# Side-chain swaps in a minibinder against a redoxin domain protein

The binder covers a patch of loops and adjoining helical turns on its target, a redoxin domain protein from Chlorobiaceae. This surface includes a tryptophan, a pair of neighboring prolines, and a mix of polar and charged side chains.

Target sequence: MKKMVFSLKRRVFALLFLGTLAATLFAPTPAAALPLAPEFTAVSLDGKTVASTKLAGKAYIVNFFASWCPPCRAEIPDMVLLQKKYESKGFTFIGVAVNENEPSMRAFITKNGISYPVVMVEERLIKAFSRYIEGGIRAIPTSFVVNSSGRITQVITGGRSKEVFEKIIIDALKKPVTHK

Starting binder sequence: MKWILIAALEYGDFRGQVWKPEDSDKYYYGFKDIKTGDIDVDTAKSLDEAKELFKKFVEEKEAQ

A model of the two together, with the target as the first chain:
Amino acid sequence: MKKMVFSLKRRVFALLFLGTLAATLFAPTPAAALPLAPEFTAVSLDGKTVASTKLAGKAYIVNFFASWCPPCRAEIPDMVLLQKKYESKGFTFIGVAVNENEPSMRAFITKNGISYPVVMVEERLIKAFSRYIEGGIRAIPTSFVVNSSGRITQVITGGRSKEVFEKIIIDALKKPVTHK
Amino acid sequence: MKWILIAALEYGDFRGQVWKPEDSDKYYYGFKDIKTGDIDVDTAKSLDEAKELFKKFVEEKEAQ
Repeated sequence: MKKMVFSLKRRVFALLFLGTLAATLFAPTPAAALPLAPEFTAVSLDGKTVASTKLAGKAYIVNFFASWCPPCRAEIPDMVLLQKKYESKGFTFIGVAVNENEPSMRAFITKNGISYPVVMVEERLIKAFSRYIEGGIRAIPTSFVVNSSGRITQVITGGRSKEVFEKIIIDALKKPVTHK
Repeated sequence: MKWILIAALEYGDFRGQVWKPEDSDKYYYGFKDIKTGDIDVDTAKSLDEAKELFKKFVEEKEAQ
């Protein structure tokens, strides 16, 4: 009697998957309406009331900024020029000064010829606008573009050129398309 | 030109930010003493230099 010892285990399972190319096609959803800008009221450093109700029918850009912020400082001369060019056409910037001393901000406004309204930040104002940007307002400059229908069309983080802001202002001034 | 936020600095009523334009090898910083309104806005060779300048800005103002 011969004992044969073999311990050969080979099992090759070739699992050939005929891969169906599963293209997950989402049916196109109807375009959602642009979100309404939050309601707000504030008093600018020149003593004027700035309120969403008083801005009805106008385009505006809410710009969160600081006098010590390098990209904010880089864009301000262009914003001053664009304010002068478009304010008679129903546009305004609204500066929201963050982490600022009020006397020093007043001096900065004068020195830089800022002609658009500037308000000192309030918690309710930053909270209201932070809902429209993922993660809240975490950097400056941050700008919220509101069209003449009171809807936020863009949120911009970081500085932009005059040409970019001008295109945004022109688009924000366009009348909305009326739906049947 | 796009600006990139590199750091945000805070100590008491002092604030600082360090930025870099995407097409530049310079670091731009802005420091603020909120109480007095004093600022320092300039360039640095590195983030580490900007942080040391922030410390100096704070120390100089606290010595007043």

The 64-residue minibinder faces the patch with four strands and a loop. Every swap is in the binder, and each trial is made on and compared with the working design, meaning the best one so far. Nothing here is measured in a lab: the structures and the effect of each swap are computed predictions.

## Trial 1: I34W

Binder Ile34, in the loop, rests against target Asn99 and makes a backbone hydrogen bond to Asn101. What happens when it becomes tryptophan?

Result: The swap is predicted to be deleterious, and the starting design stays. The variant cannot be placed reliably on the target, so crowding by the larger ring is only a guess.

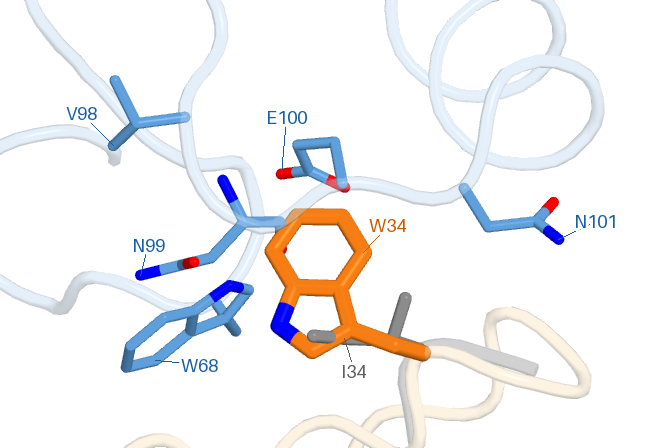
I34W laid onto the earlier pose near target Asn99 and Asn101, with the old side chain gray, the new one orange and target residues blue. Each close-up shows one of several predicted models, with close polar atoms joined by dashes; the text follows the consensus of the predictions, so the two can differ.

## Trial 2: K32M

On strand 3, binder Lys32 lies against target Trp68 and Glu100, forming a salt bridge with Glu100 and a hydrogen bond to Ser104. How does uncharged methionine compare?

Result: It brings a large predicted gain, and K32M enters the working design. Met32 keeps the Trp68 contact and gives up the polar ones, while the backbone of binder Gly37 now bonds to target Ser104. A flexible nonpolar chain may suit the tryptophan's surroundings better than a charge that is costly to bury.

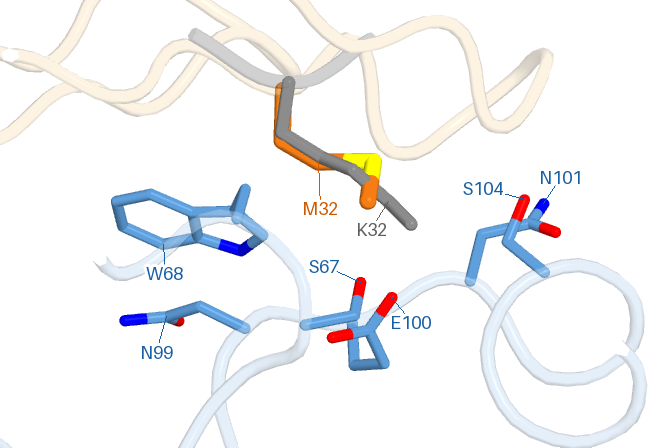
K32M with target Trp68, Glu100 and Ser104.

## Trial 3: T36S

Binder Thr36, in the loop, only grazes target Asn101. Does trimming it to serine matter?

Result: The swap is predicted to be neutral and is not kept. Ser36 is just as peripheral, which may be why. Elsewhere, binder Met32 and Lys35 gain contacts with target Asn101, and binder Trp19 loses target Gly158.

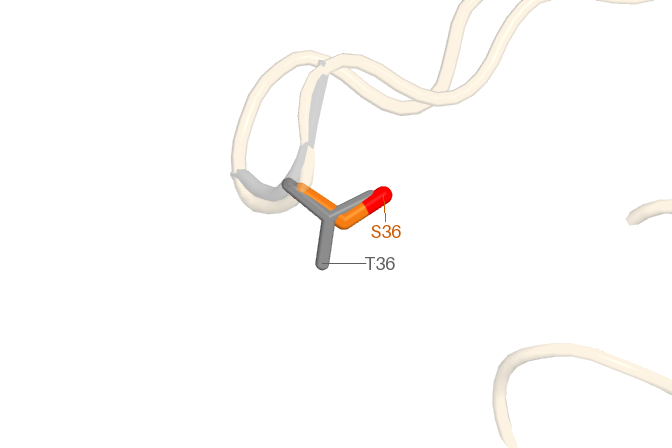
T36S with the old binder laid onto the new pose and no target residue near enough to draw.

## Trial 4: I39F

Binder Ile39, on strand 4, leans on target Trp68. How does an aromatic ring fare here?

Result: The variant is a poorer predicted binder, so Ile39 stays. Phe39 still meets Trp68, and the contacts do not explain the loss.

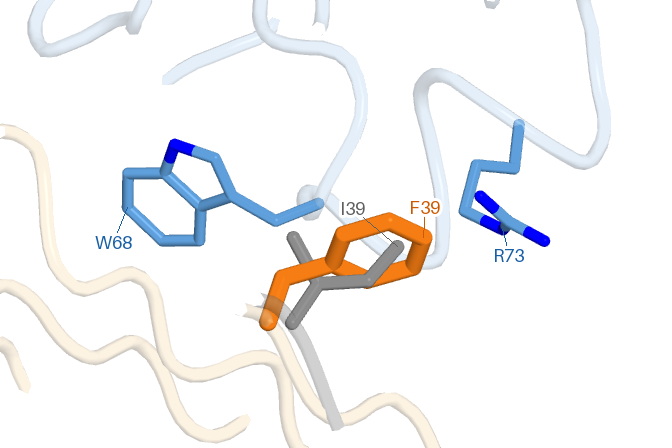
I39F with target Trp68 and Arg73.

## Trial 5: Y29I

Binder Tyr29, on strand 3, makes only glancing contact with target Pro70. What follows from putting isoleucine there?

Result: The predicted loss is large, and Tyr29 is retained. Ile29 also skims Pro70, while binder Trp19 loses target Gly158. The tyrosine may support the binder's own fold, since its direct contact seems too slight to account for the effect.

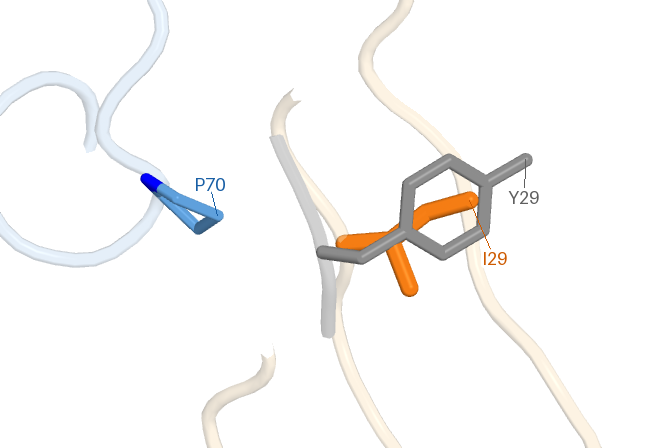
Y29I with target Pro70.

## Trial 6: L9W/V41E

Binder Leu9, on strand 1, has no consistent target contact, while Val41, on strand 4, touches target Trp68 and Arg73. What do tryptophan and glutamate do in their places?

Result: The pair is predicted to be strongly deleterious and is dropped. Trp9 finds no lasting partner. Glu41 forms a salt bridge with Arg73 but leaves Trp68, and binder Met32 adds target Glu100 and Asn101. Lost nonpolar cover on Trp68 may contribute, though Trp9 could also disturb the fold.

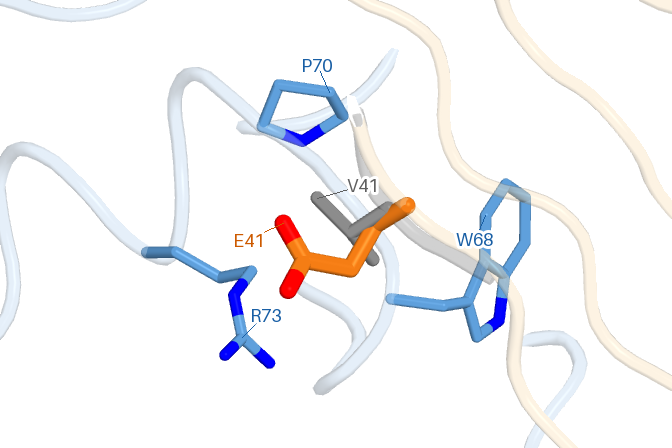
V41E with target Trp68, Pro70 and Arg73.

## Trial 7: L5F

Binder Leu5, on strand 1, sits against target Ala139. What does phenylalanine change?

Result: The swap is predicted to be beneficial and is carried forward. Phe5 stays on Ala139. Binder Gln17 and Trp19 gain hydrogen bonds to the backbone of target Ile140, Met32 reaches target Asn101, and Trp19 leaves target Pro70. The larger ring may settle the neighboring strand against the target's loop.

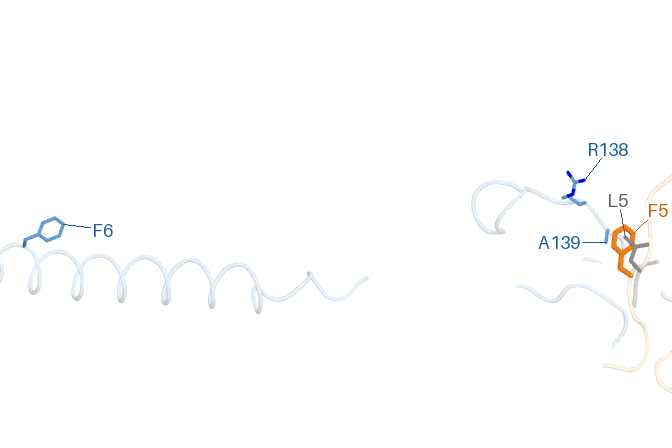
L5F with target Arg138 and Ala139.

## Trial 8: T36S

With Phe5 in place, binder Thr36 still just brushes target Asn101. How does serine do in this setting?

Result: The prediction is again neutral, and Thr36 remains. The contacts are unchanged, suggesting that threonine's methyl group contributes little.

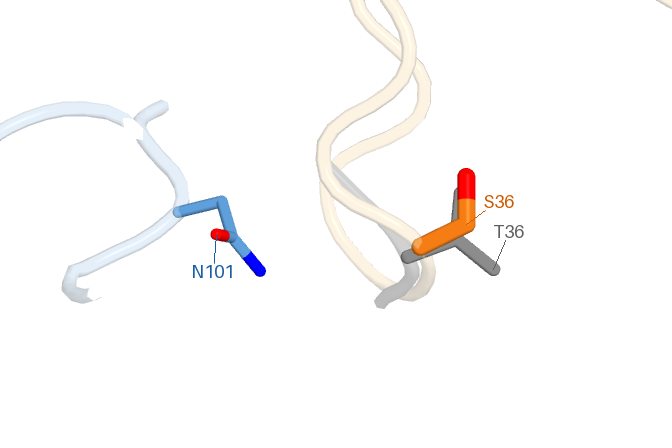
T36S with target Asn101.

## Trial 9: G30Y

Binder Gly30, on strand 3, lightly touches target Trp68 and Pro70. What if it acquires a tyrosine side chain?

Result: The variant is a far poorer predicted binder and is set aside. No reliable pose emerges. The strand plausibly passes too close to the target here to admit a ring.

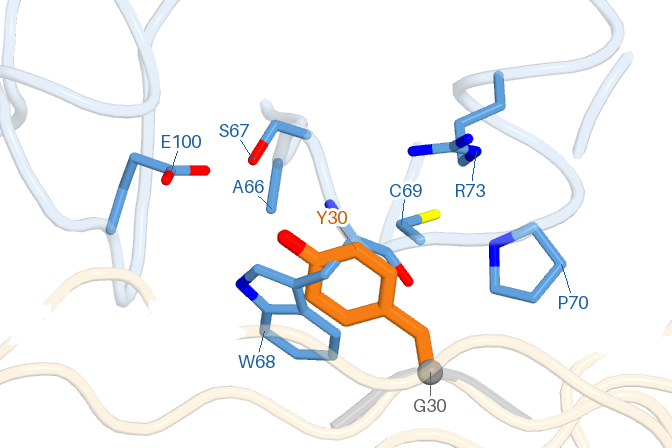
G30Y laid onto the earlier pose, with target Trp68, Cys69 and Pro70.

## Trial 10: R15Y

Binder Arg15, on strand 2, lies along target Trp68 and Asn99 and hydrogen-bonds to Asn99. What is the effect of tyrosine?

Result: Predicted binding is about the same, so Arg15 stays. Tyr15 touches the same residues without the hydrogen bond, which suggests that the bond is dispensable.

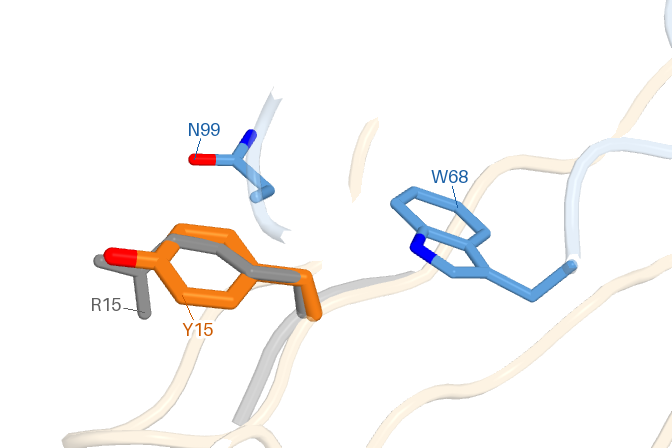
R15Y with target Trp68 and Asn99.

## Trial 11: F31V/G37H

Binder Phe31, on strand 3, scarcely reaches target Trp68, and Gly37, on strand 4, bonds through its backbone to target Ser104. How do valine and histidine fare?

Result: Together they give a large predicted loss, and neither is kept. The variant has no dependable placement. Histidine might crowd the target near Ser104, or valine might weaken the binder's core, but this trial cannot separate them.

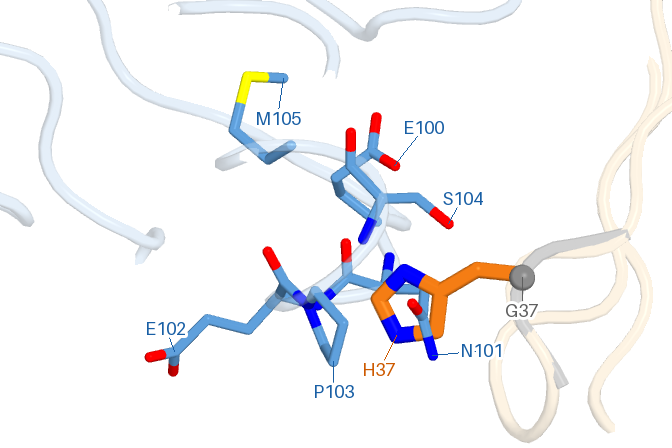
G37H laid onto the earlier pose, with target Asn101, Pro103 and Ser104.

## Trial 12: R15H

Binder Arg15 still contacts target Trp68 and Asn99, hydrogen-bonding to the latter. What about the shorter histidine?

Result: This swap is predicted to be neutral, leaving the working design unchanged. Like tyrosine, His15 keeps the packing without the bond, so the position appears to accept varied side chains.

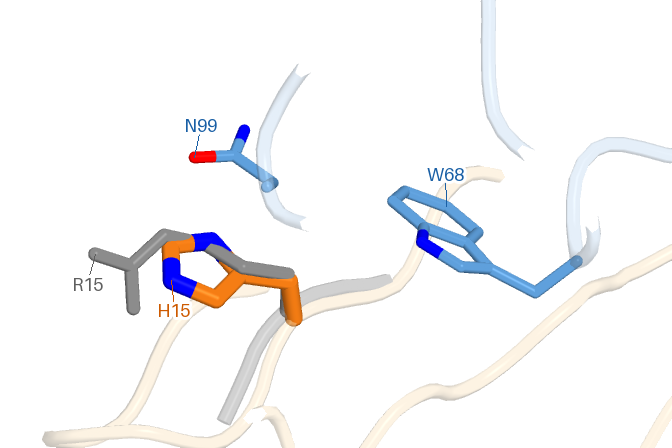
R15H with target Trp68 and Asn99.

## Trial 13: F31Y/G37Q

Binder Phe31 skims target Trp68, and Gly37 has its backbone bond to target Ser104. What happens with tyrosine and glutamine?

Result: The pair is predicted to be strongly deleterious and is discarded. Tyr31 has no consistent target contact, and Gln37 trades Ser104 for packing and hydrogen bonds with target Asn101. Binder Met32 and Ile34 lose Asn101, and Ile34 also loses target Asn99.

Farther off, binder Trp3 meets target Gly159, binder Gln17 bonds to the backbone of target Arg138, and binder Lys2 nears the like-charged target Arg160. A side chain at position 37 may shift the binder, which would also fit trial 11, but neither trial isolates it.

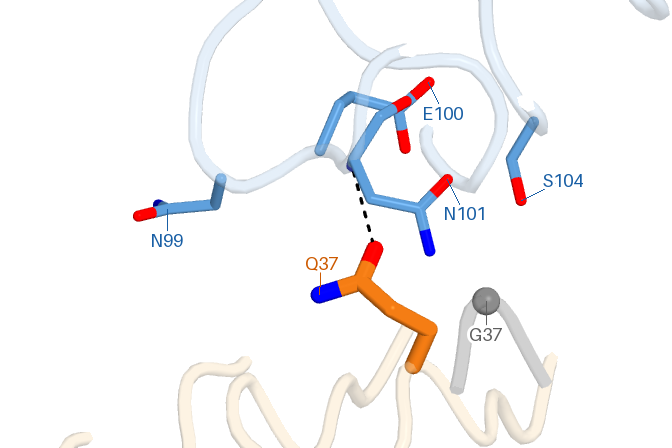
G37Q with target Asn99, Asn101 and Ser104.

## Trial 14: W19Q/V41K

Binder Trp19, on strand 2, nestles among target Pro71, Ala139, Ile140 and Gly158 and bonds to the Ile140 backbone. Binder Val41 touches target Trp68. What do glutamine and lysine bring?

Result: They make a far poorer predicted binder and are not adopted. Gln19 keeps only Pro71 and the hydrogen bond. Lys41 leaves Trp68 and lies against the positive target Arg73, while binder Met32 adds target Glu100. Lost packing and charge repulsion could each contribute.

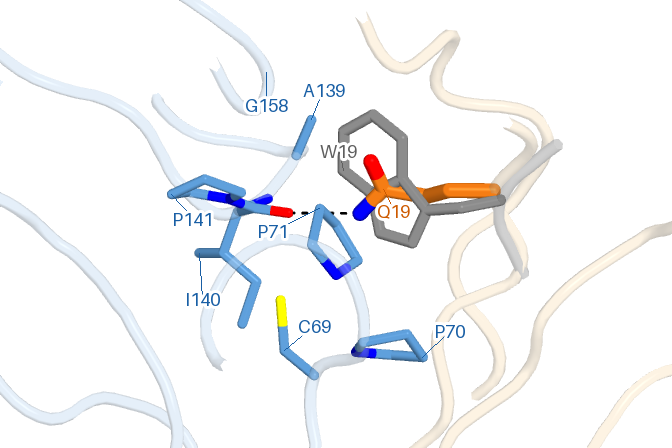
W19Q with target Pro71, Ala139, Ile140 and Gly158.

## Trial 15: F31Y/V41I

Binder Phe31 grazes target Trp68, and Val41 rests against it. How does tyrosine paired with isoleucine compare?

Result: This is a predicted gain, and both swaps join the working design. Tyr31 remains marginal, while Ile41 spans target Trp68 and Arg73. Binder Gln17 bonds to the backbone of target Arg138, and binder Met32 and Ile34 reach target Glu100. Binder Gly37 loses target Ser104, and binder Ile39 leaves Trp68. Isoleucine's extra nonpolar reach is a plausible cause, although neither swap is tested alone.

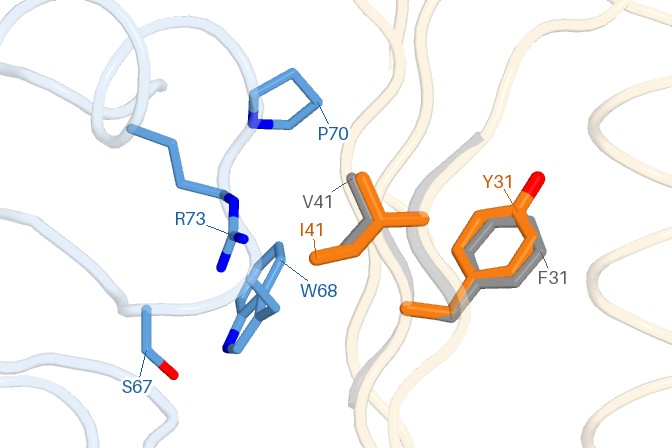
F31Y/V41I with target Trp68, Pro70 and Arg73.

## Trial 16: M32L

Binder Met32 now touches target Trp68, Glu100 and Asn101. What does leucine, similar in size but branched, do here?

Result: A large predicted loss follows, so Met32 stays. Leu32 keeps Trp68 and Glu100 but misses Asn101. Binder Ile34 loses Glu100 and Lys35 loses its backbone bond to Asn101, though Ile39 regains Trp68. Taken with the lysine comparison, this suggests a site suited to a chain that is both unbranched and uncharged.

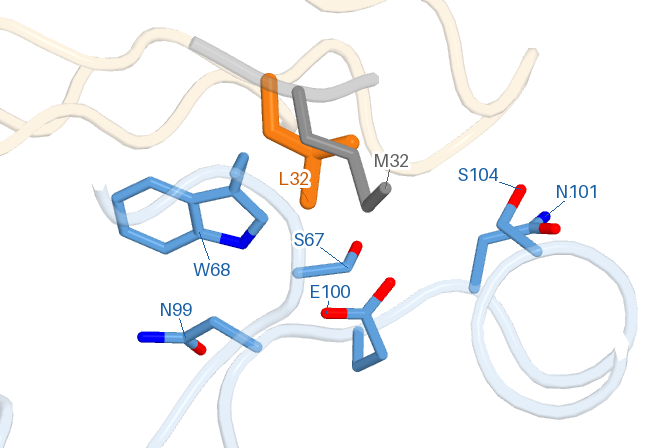
M32L with target Trp68, Glu100 and Asn101.

## The design with L5F/F31Y/K32M/V41I

The best design overall carries these four swaps. It is a far better predicted binder than the start, and its interface is modelled with confidence.

Final sequence: MKWIFIAALEYGDFRGQVWKPEDSDKYYYGYMDIKTGDIDIDTAKSLDEAKELFKKFVEEKEAQ

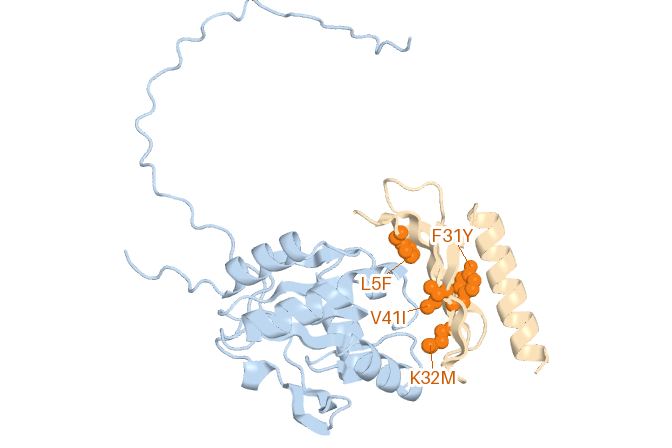
The whole final complex, with the target pale blue, the binder pale orange and the side chains of L5F/F31Y/K32M/V41I as orange spheres.

## What this target wants from a binder

The predictions favor nonpolar cover around target Trp68, with flexible methionine at binder position 32 and an aliphatic side chain such as isoleucine at 41. Position 15 also touches Trp68 and accepts arginine, tyrosine or histidine about equally.

Around target Pro70, Pro71 and Ala139, the favored design presents the aromatic binder residues Trp3, Phe5, Trp19 and Tyr28, of which only Phe5 is tested alone. Binder Gln17 and Trp19 hydrogen-bond to the target's backbone, while the backbone of binder Ile34 and Lys35 engages target Asn101.

The predictions argue against lysine or leucine at binder position 32, bulky rings at 30, 34 and 39, and isoleucine in place of Tyr29. With less certainty, because the evidence comes from paired swaps, they also favor keeping Gly37 and Trp19 and avoiding either charge at 41.